# An antibody Fv against a plant ubiquitin-like domain

The surface covered by the starting antibody combined a basic stretch of two lysines and an arginine with a patch of exposed hydrophobic side chains. It belonged to a ubiquitin-like domain-containing protein from flowering plants (Mesangiospermae).

Target sequence: MKVFVKTLKGARFEIEVKPEDKVSDVKKIIETVQGADVYPAGQQMLIYQGKVLVDGSTLEENKVDDNSFIVVMLSKSKSPSGEGSTTSAAQATKVIFNNAAILMLI

Starting Fv: VH: EVKLVESGGGLVAPGGSLKLSCAASGFTFSDYGMSWVRQTPEKRLEWVAYIGDGRGNTYYPDTVKGRFTISRDNAKNTLYLQMSSLKSEDTAIYYCIRDDDPFDYWGQGTTLTVSS VL: DVLMTQTPLSLPVSLGDQASISCRSSQTLYRFGGYILLEWYLQKPGQSPKLLIYRGSILYSGVPDRFSGSGSGTDFTLKISRVEAEDLGVYYCFQDGYLSMTFGGGTKLEIK

Modelled complex:
């Protein structure tokens, strides 16, 4: 299914995901396509309909469906994610960043 | 300091094509997303195109999708809007805009008139 | 698309008055990191629009503190505590919290 991602700088892009993917898997997809220098998975917060998505939960559990709109922002706190495999994250994803002032968030 | 200067507007017949340009200066162009916003004769503002920073991903509203193409040349600090299959409702002032967590800098605009 | 409805269409004032401009969205504008992706722009006669307020309530650099933005959900307000001549023009709200970015129809602030 297709999910649209936005940064707080107005950058918009889409990623291909599955309902069974975990939030942590989605963060790795974003990191792989965008680059760890700009969107390290451990610093990402994914926000859907005003709620911060939890790493261990699936997109389906959060009621994220096809054409859903998610905001990504960077935070100071690290997620408990390792340097994991990027196998699922290497698939057809499109990511656009607006670099300006991203690190000004929280 | 930040400057955005649009050019290339004019009078075009329905079904015609036109390419707008925007010269950017006073900032690192490749670090910013860019947008085009138009203002109709009725003074309505409509967003019509977005292009990301150095990766150049593009997005459009349904009203112009398939007819308008945003592009950029980072070596020339220039933003473009290629418009085709133009309609009378595309008549507007077209603004070049820097997208830095709002539309923080707007050009002066260039006018497109679509008329027979 | 998210429809942004501004009221009033025209707001006649005297200099020094308080002014209040309403913007209503057809869908909830959610918070993202404590911010609402709602902006206010002022277009003075003969000029391009200029940013006043972003993220619902943050004043852009150089904007006087007589301007304030507030609201949540579907209802948003721009206030001017004491209108000055330089404040006259058309005010637009703008949402960037959905895939399609949309403007309100505008509110003209003008002298009685």
């Amino acid at each position: 299914m297709k999910v649209f991602v936005k940064t707080l700088k107005g950058a918009r892009f889409e990623i291909e995901v599955k309902p069974e993917d975990k939030v942590s898997d989605v963060k790795k997809i974003i990191e792989t396509v965008q680059g760890a220098d700009v969107y390290p998975a451990g610093q990402q917060m994914l926000i859907y309909q005003g709620k911060v998505l939890v790493d261990g939960s699936t997109l389906e559990e959060n009621k994220v469906d096809d054409n859903s709109f998610i905001v990504v922002m960077l935070s100071k706190s690290k997620s408990p994610s390792g340097e994991g495999s990027t196998t699922s994250a290497a698939q057809a994803t499109k990511v656009i960043f607006n670099n300006a002032a991203i690190l000004m968030l929280i | 300091e930040v400057k955005l200067v649009e050019s290339g507007g004019g009078l075009v017949a329905p079904g015609g094509s036109l390419k707008l340009s925007c010269a950017a200066s006073g900032f690192t162009f490749s670090d910013y997303g860019m947008s085009w916003v138009r203002q109709t004769p009725e003074k309505r503002l409509e967003w019509v195109a977005y292009i990301g920073d150095g990766r150049g991903n593009t997005y459009y509203p349904d009203t112009v999708k398939g007819r308008f193409t945003i592009s950029r040349d980072n070596a020339k600090n220039t933003l473009y809007l290629q418009m085709s299959s133009l309609k009378s409702e595309d008549t507007a002032i077209y603004y070049c805009i820097r997208d830095d967590d709002p539309f923080d800098y707007w050009g002066q605009g260039t006018t497109l008139t679509v008329s027979s | 698309d998210v429809l942004m409805t501004q009221t009033p269409l025209s707001l006649p004032v005297s200099l020094g008055d308080q002014a209040s401009i309403s913007c209503r969205s057809s869908q909830t504008l959610y918070r993202f990191g404590g911010y609402i992706l709602l902006e206010w722009y002022l277009q003075k006669p003969g000029q391009s629009p200029k940013l006043l307020i972003y993220r619902g309530s943050i004043l852009y650099s150089g904007v006087p503190d007589r301007f304030s933005g507030s609201g949540s959900g579907t209802d948003f307000t721009l206030k001017i505590s004491r209108v000055e001549a330089e404040d006259l023009g058309v005010y637009y709200c703008f949402q960037d919290g959905y895939l399609s970015m949309t403007f309100g129809g505008g509110t003209k602030l003008e002298i009685k």

Structures and outcomes alike were computed rather than measured, each effect coming from a comparison of predicted interfaces. Numbering ran sequentially along each chain, not by an antibody scheme, with binder residues marked heavy or light. Each variant was made from the incumbent, the best design at that point.

At the start, heavy Asp100 formed a salt bridge with target Lys9, and light Asp96 paired with target Lys6 and Arg12. On the hydrophobic side, light Phe32 lay against target Ile47 and Val71, and light Leu99 against target Phe4.

## CDR-H1 and the basic stretch

The first variant changed heavy tyrosine 32 to lysine and light aspartate 96 to glutamate, and its predicted grip on the target loosened. Heavy Tyr32 had made no steady contact, whereas light Asp96 had supplied its salt bridges and a backbone hydrogen bond to target Lys6. The variant could not be placed reliably. A longer acid may have fitted poorly, or the added lysine may have disfavored a basic surface, but the two effects were not separated.

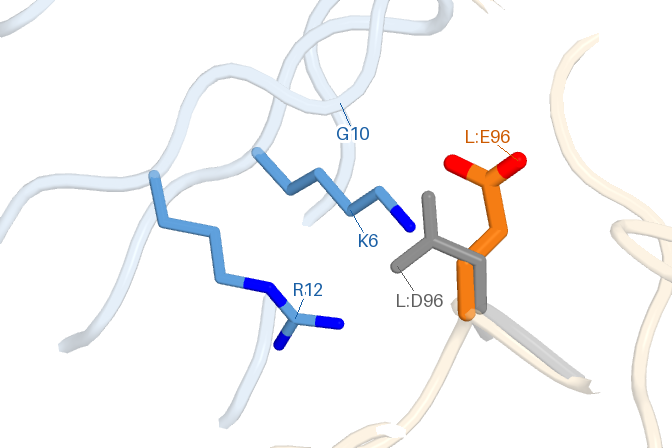
Light aspartate 96 to glutamate, laid onto the earlier pose, with the old side chain gray, the new one orange and target Lys6, Gly10 and Arg12 blue. In every panel, a dashed line is a polar contact in that particular model; a bond that most other predictions lack is treated as absent in the text.

For heavy tyrosine 32 to phenylalanine, the call on predicted binding was flat. Neither ring engaged the target consistently, so the hydroxyl appeared dispensable. The pose shifted, bringing heavy Tyr59 against target Phe13 and breaking the salt bridge between heavy Asp100 and target Lys9. The starting design remained the incumbent.

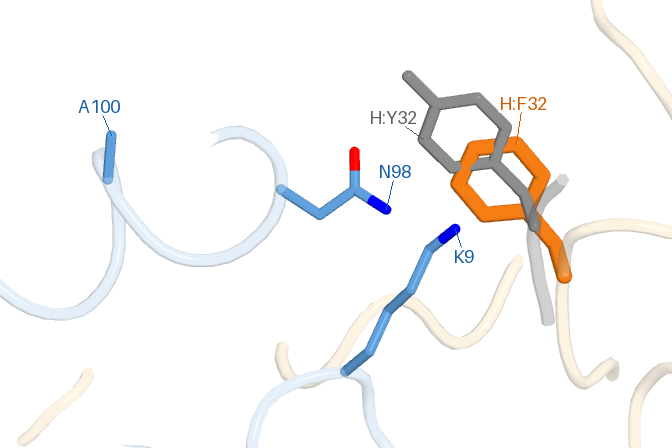
Heavy tyrosine 32 to phenylalanine, with target Lys9, Asn98 and Ala100.

## CDR-L3 and the target's strands

Swapped into the incumbent, light methionine 101 to tryptophan severely impaired predicted binding. The methionine had rested against target Arg12, and with tryptophan no dependable pose emerged. A rigid double ring was probably too bulky for a space that suited a flexible chain.

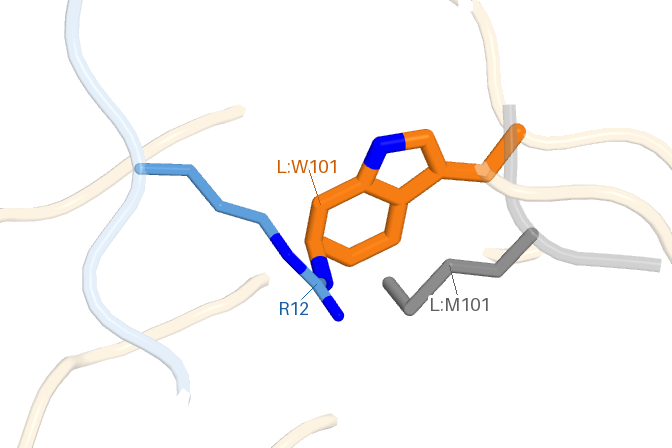
Light methionine 101 to tryptophan, with target Arg12.

Once light leucine 99 was changed to aspartate, the modelled interaction was undermined. The leucine had covered target Phe4, while the aspartate variant had no well-defined placement. A carboxylate beside that ring would presumably give up water without replacing the hydrophobic contact.

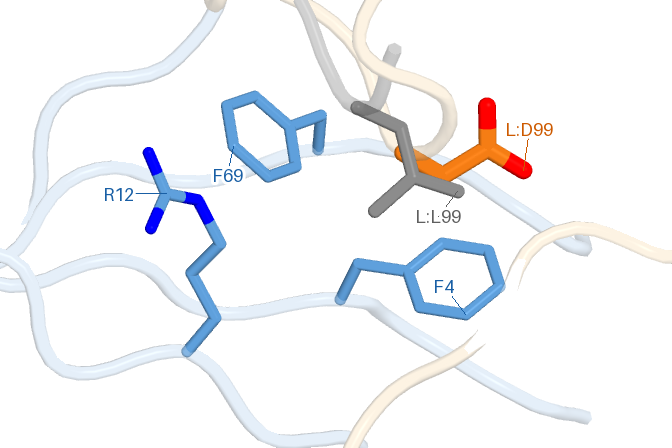
Light leucine 99 to aspartate, with target Phe4, Arg12 and Phe69.

Light leucine 99 to proline was predicted to make the Fv a tighter binder. Proline kept the contact with target Phe4 and also reached Phe69, in a shifted pose that lacked the salt bridge from heavy Asp100 to target Lys9. Nonpolar packing against both aromatic rings plausibly outweighed that loss. This variant became the incumbent.

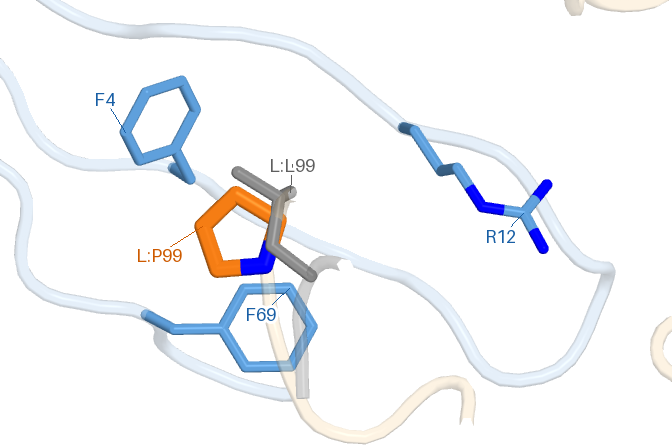
Light leucine 99 to proline, with target Phe4, Arg12 and Phe69.

## CDR-H2 and the light-chain loops

Computed binding after heavy arginine 55 to serine and light tyrosine 30 to phenylalanine was about the same. The serine lost the arginine's hydrogen bond to the backbone of target Gln34. As the pose moved, light Phe30 kept the tyrosine's contact with target Gln49 and added Gly50. The substitutions were either both mild or offsetting, and neither was kept.

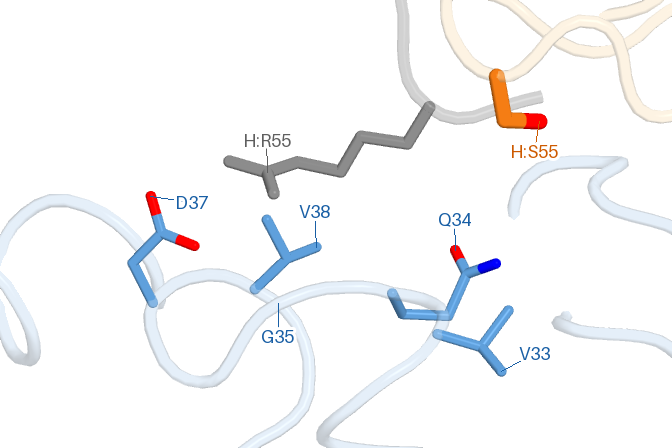
Heavy arginine 55 to serine, with target Val33, Gln34 and Asp37.

With light tyrosine 98 to threonine, the modelled grip tightened. Both side chains only grazed target Phe69, so local contacts did not explain the gain. Elsewhere, light Phe32 picked up target Phe69, and heavy Asn57 lost a hydrogen bond to the backbone of target Arg12. The smaller residue may have let neighboring loops settle differently. Light Thr98 was carried forward.

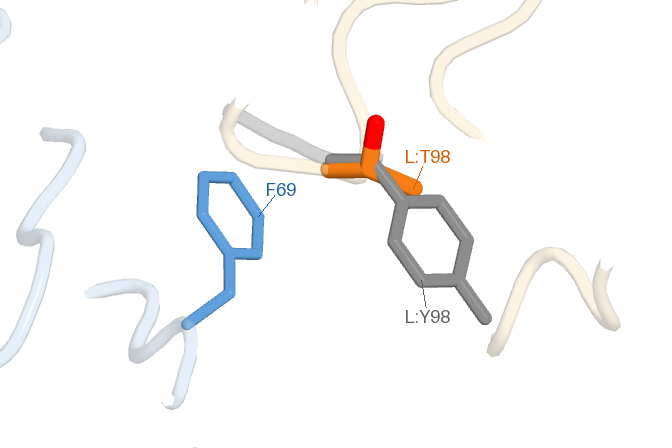
Light tyrosine 98 to threonine, with target Phe69.

The prediction for heavy tyrosine 59 to phenylalanine came out flat. The ring stayed on target Phe4 and Arg12 and added Phe13 and Glu14. Among other rearrangements, heavy Tyr50 gained a hydrogen bond to the backbone of target Arg12, while heavy Arg55 lost its salt bridge with target Asp37. Gains and losses seemed to cancel, and the incumbent stayed.

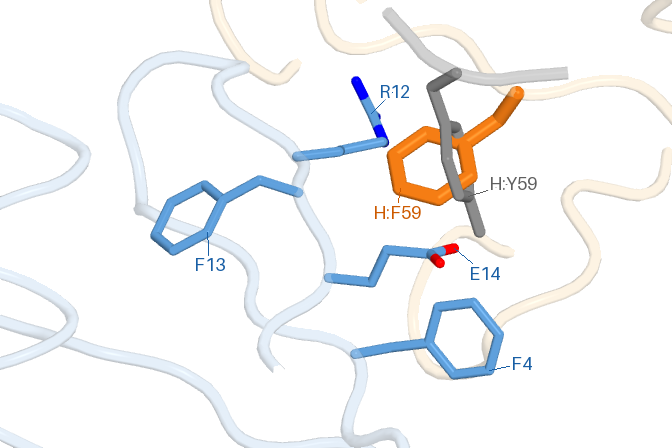
Heavy tyrosine 59 to phenylalanine, with target Phe4, Arg12, Phe13 and Glu14.

Introduced into the incumbent, light arginine 55 to leucine impaired computed binding. This CDR-L2 arginine had hydrogen-bonded to the backbone of target Leu8, whereas the leucine merely brushed target Ala101. Light Phe32 also left target Phe69. New contacts from heavy Asn57 and light Asp96 apparently did not compensate, suggesting that a long polar side chain suited this site better.

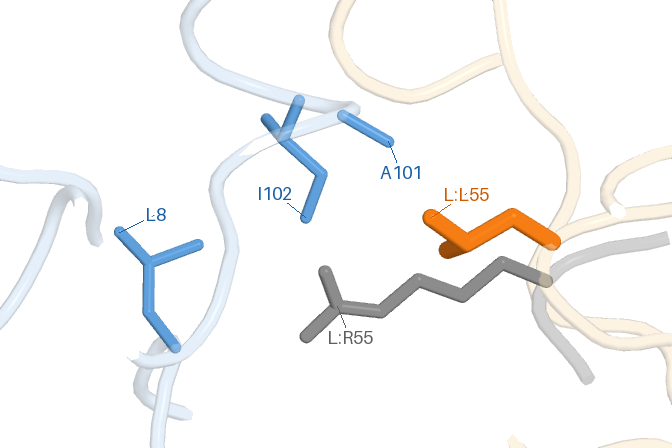
Light arginine 55 to leucine, with target Leu8, Ala101 and Ile102.

Once heavy tyrosine 59 was changed to asparagine, the predicted interaction was roughly preserved. Packing against target Phe4 and Arg12 dwindled to a glancing touch on Arg12, while light Asp96 gained packing against target Lys6. The ring therefore seemed less important than its contacts implied. The substitution was not adopted.

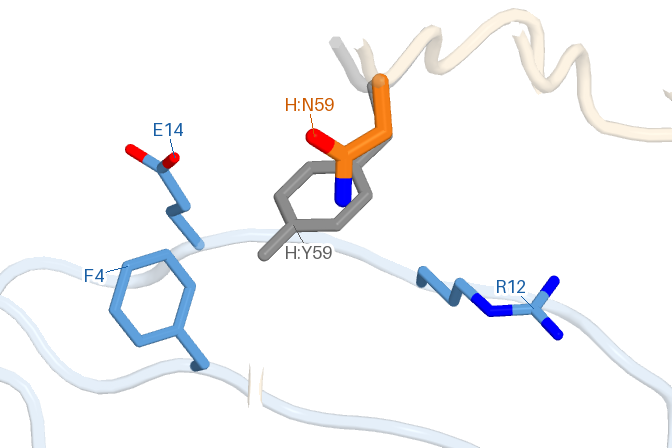
Heavy tyrosine 59 to asparagine, with target Phe4, Arg12 and Glu14.

Heavy tyrosine 50 to phenylalanine was predicted to make the binder neither tighter nor looser. The ring still lay along target Gly10, Ala11 and Arg12, but hydrogen bonds to the backbone of the first two disappeared with the hydroxyl. In the shifted pose, heavy Asn57 bonded to the backbone of target Arg12, and light Arg55 and Asp96 added packing, which may have covered the loss.

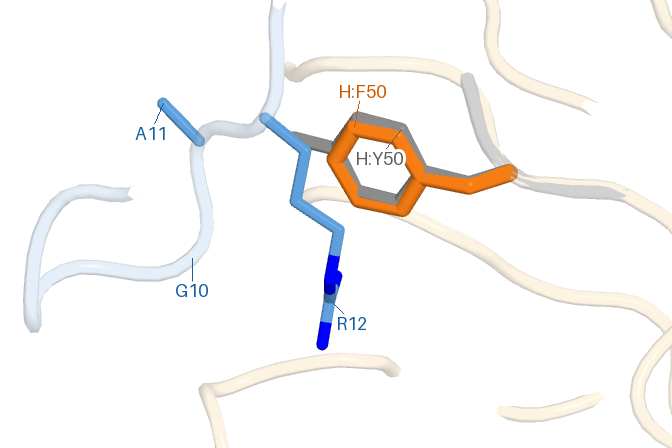
Heavy tyrosine 50 to phenylalanine, with the old binder laid onto the new pose beside target Gly10, Ala11 and Arg12.

Modelled binding after heavy tyrosine 50 to phenylalanine together with light proline 99 to isoleucine was about the same. The pose shifted, heavy Phe50 touched only target Gly10 and Arg12, and heavy Arg55 lost its salt bridge with target Asp37. Light Ile99 met target Phe4 and Phe69 as proline had, suggesting that nonpolar contact with both rings mattered more than proline's constrained backbone. Neither substitution was retained.

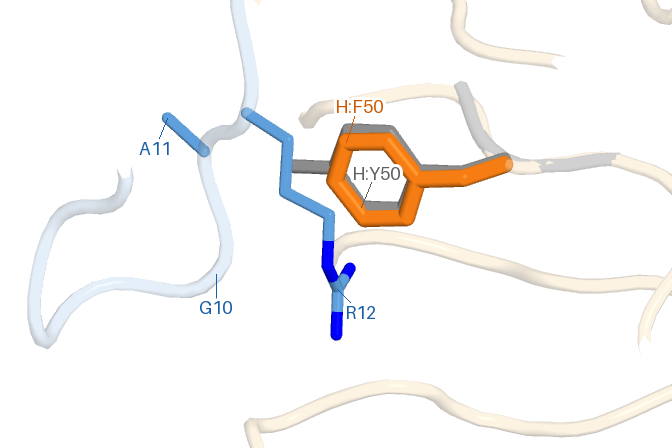
Heavy tyrosine 50 to phenylalanine, with target Gly10, Ala11 and Arg12 and the old binder superposed on the new pose.

## CDR-L1 and its surroundings

With light tyrosine 30 to leucine, the predicted grip loosened sharply. Leucine still touched target Gln49, but the pose moved and light Phe32 came off target Ile47. New polar contacts from heavy Asn57 and Asp101 to target Arg12 did not rescue it. Since phenylalanine had been tolerated here in a paired variant, an aromatic ring may have helped position the loop.

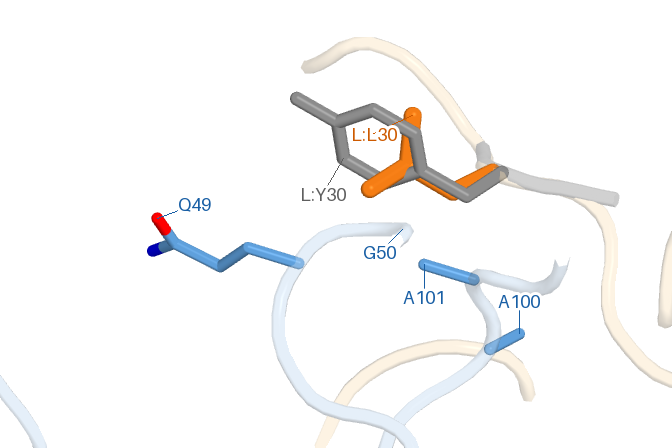
Light tyrosine 30 to leucine, with the old binder laid onto the new pose beside target Gln49, Gly50, Ala100 and Ala101.

For light phenylalanine 32 to lysine with light leucine 37 to isoleucine, the call was that predicted binding fell steeply. The phenylalanine had covered target Ile47, Phe69 and Val71, and the leucine had leaned on target Lys6. No trustworthy pose remained. Placing a charge on the hydrophobic patch seemed the likelier cause, although isoleucine's different branching could have contributed.

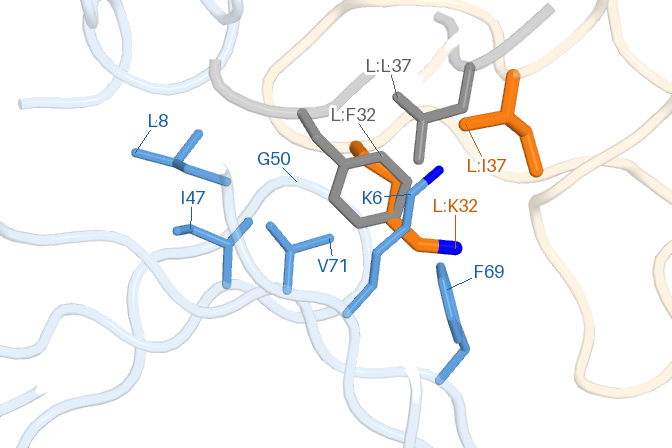
Light phenylalanine 32 to lysine and light leucine 37 to isoleucine, with target Lys6, Leu8, Ile47, Phe69 and Val71.

Swapped into the incumbent together, heavy tyrosine 50 to asparagine and light glycine 34 to aspartate boosted predicted binding. Heavy Asn50 gave up the tyrosine's contact with target Ala11 but hydrogen-bonded to the backbone of target Gly10 and to both backbone and side chain of Arg12. Where the glycine had lacked a steady partner, light Asp34 formed a salt bridge with target Lys94 and hydrogen bonds with Asn98 on the same helix.

Heavy Asp100 also regained its salt bridge with target Lys9, while light Phe32 left target Phe69 and light Arg55 lost its bond to target Leu8. Both new residues found complementary polar partners, so neither could be credited alone. The pair entered the incumbent.

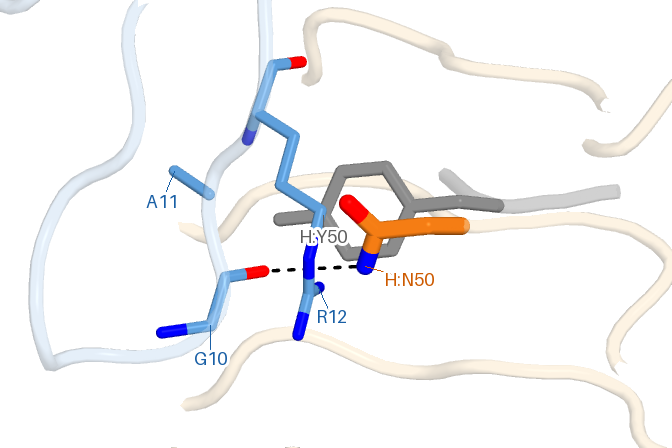
Heavy tyrosine 50 to asparagine, with target Gly10, Ala11 and Arg12.

## Around target Phe13 and Phe69

Once heavy asparagine 57 was changed to tyrosine, the computed interaction was essentially preserved. The asparagine had touched target Phe13 and hydrogen-bonded to Gln34, whereas the tyrosine lay against target Val33. Light Tyr35 also lost contact with target Ala101. Exchanging a polar contact for a nonpolar one appeared to be an even trade, and the incumbent stood.

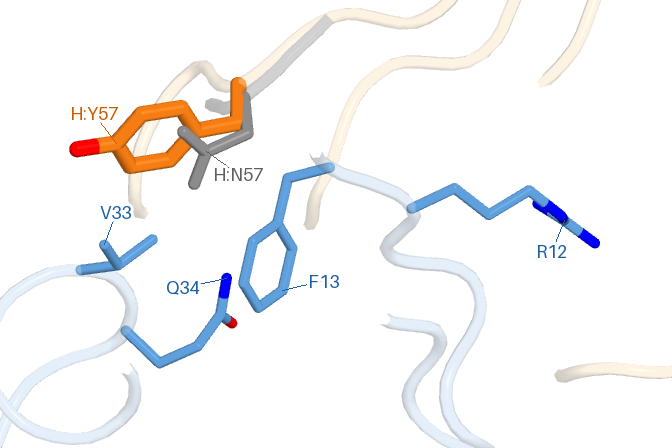
Heavy asparagine 57 to tyrosine, with target Arg12, Phe13, Val33 and Gln34.

Heavy tyrosine 59 to phenylalanine, in this newer background, was predicted to give neither a tighter nor a looser binder. The ring kept target Phe4 and Arg12 and added Glu14. The hydroxyl again seemed to matter little, and tyrosine stayed.

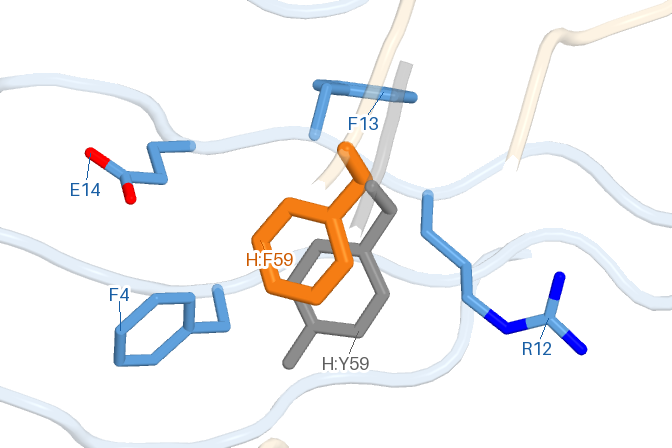
Heavy tyrosine 59 to phenylalanine, with target Phe4, Arg12, Phe13 and Glu14.

Predicted binding after light glycine 97 to valine was weaker. Both residues made only marginal contact with target Phe69, which left the result unexplained. CDR-L3 may have needed a backbone shape that glycine allows and branched valine resists.

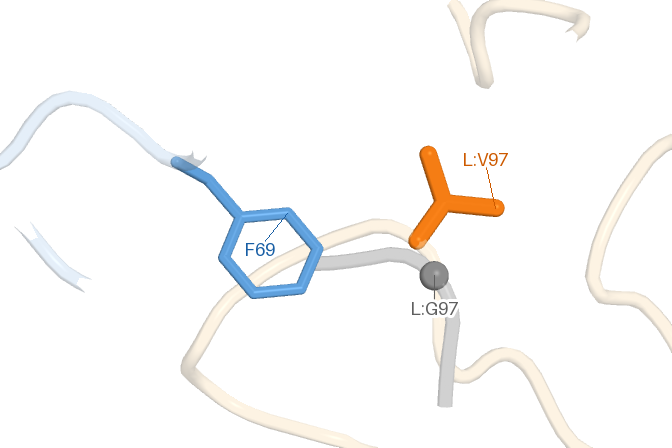
Light glycine 97 to valine, with target Phe69.

## The whole interface

The best design carried light leucine 99 to proline, light tyrosine 98 to threonine, light glycine 34 to aspartate and heavy tyrosine 50 to asparagine. Its predicted binding was far better than the starting design's, and its interface was modelled with confidence.

Final Fv: VH: EVKLVESGGGLVAPGGSLKLSCAASGFTFSDYGMSWVRQTPEKRLEWVANIGDGRGNTYYPDTVKGRFTISRDNAKNTLYLQMSSLKSEDTAIYYCIRDDDPFDYWGQGTTLTVSS VL: DVLMTQTPLSLPVSLGDQASISCRSSQTLYRFGDYILLEWYLQKPGQSPKLLIYRGSILYSGVPDRFSGSGSGTDFTLKISRVEAEDLGVYYCFQDGTPSMTFGGGTKLEIK

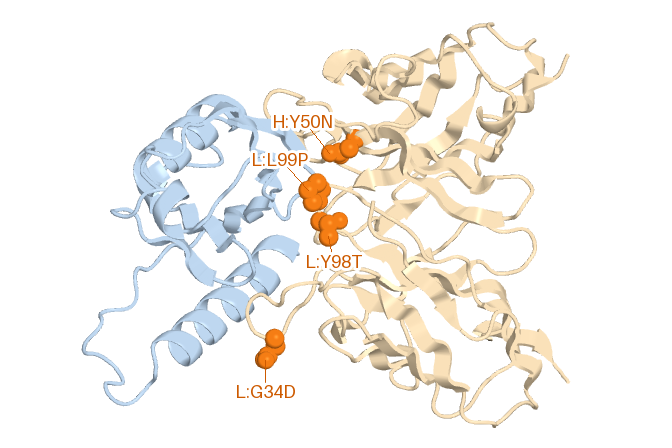
The final complex, with the target pale blue, the binder pale orange and the side chains that differ from the start as orange spheres.

The predictions favored acidic side chains facing the target's basic stretch. In the final model, light Asp96 and heavy Asp99, Asp100 and Asp101 between them paired with target Lys6, Lys9 and Arg12. Also favored, as a pair, were a small polar residue at heavy 50, bonding to target Gly10 and Arg12, and an acid at light 34, reaching target Lys94 and Asn98.

For packing, the predictions favored a nonpolar residue at light 99 spanning target Phe4 and Phe69, with threonine beside it at light 98. They also favored an aromatic ring at light 30 and probably a hydrophobic one at light 32, which finished against target Leu8, Met73 and Phe97. Heavy 57 and 59 tolerated the replacements tried.

The predictions argued against an acid at light 99, tryptophan at light 101, leucine at light 30 or 55, and valine at light 97. Lysine at position 32 of either chain, glutamate at light 96 and isoleucine at light 37 remained suspect, having appeared only in pairs predicted to weaken binding.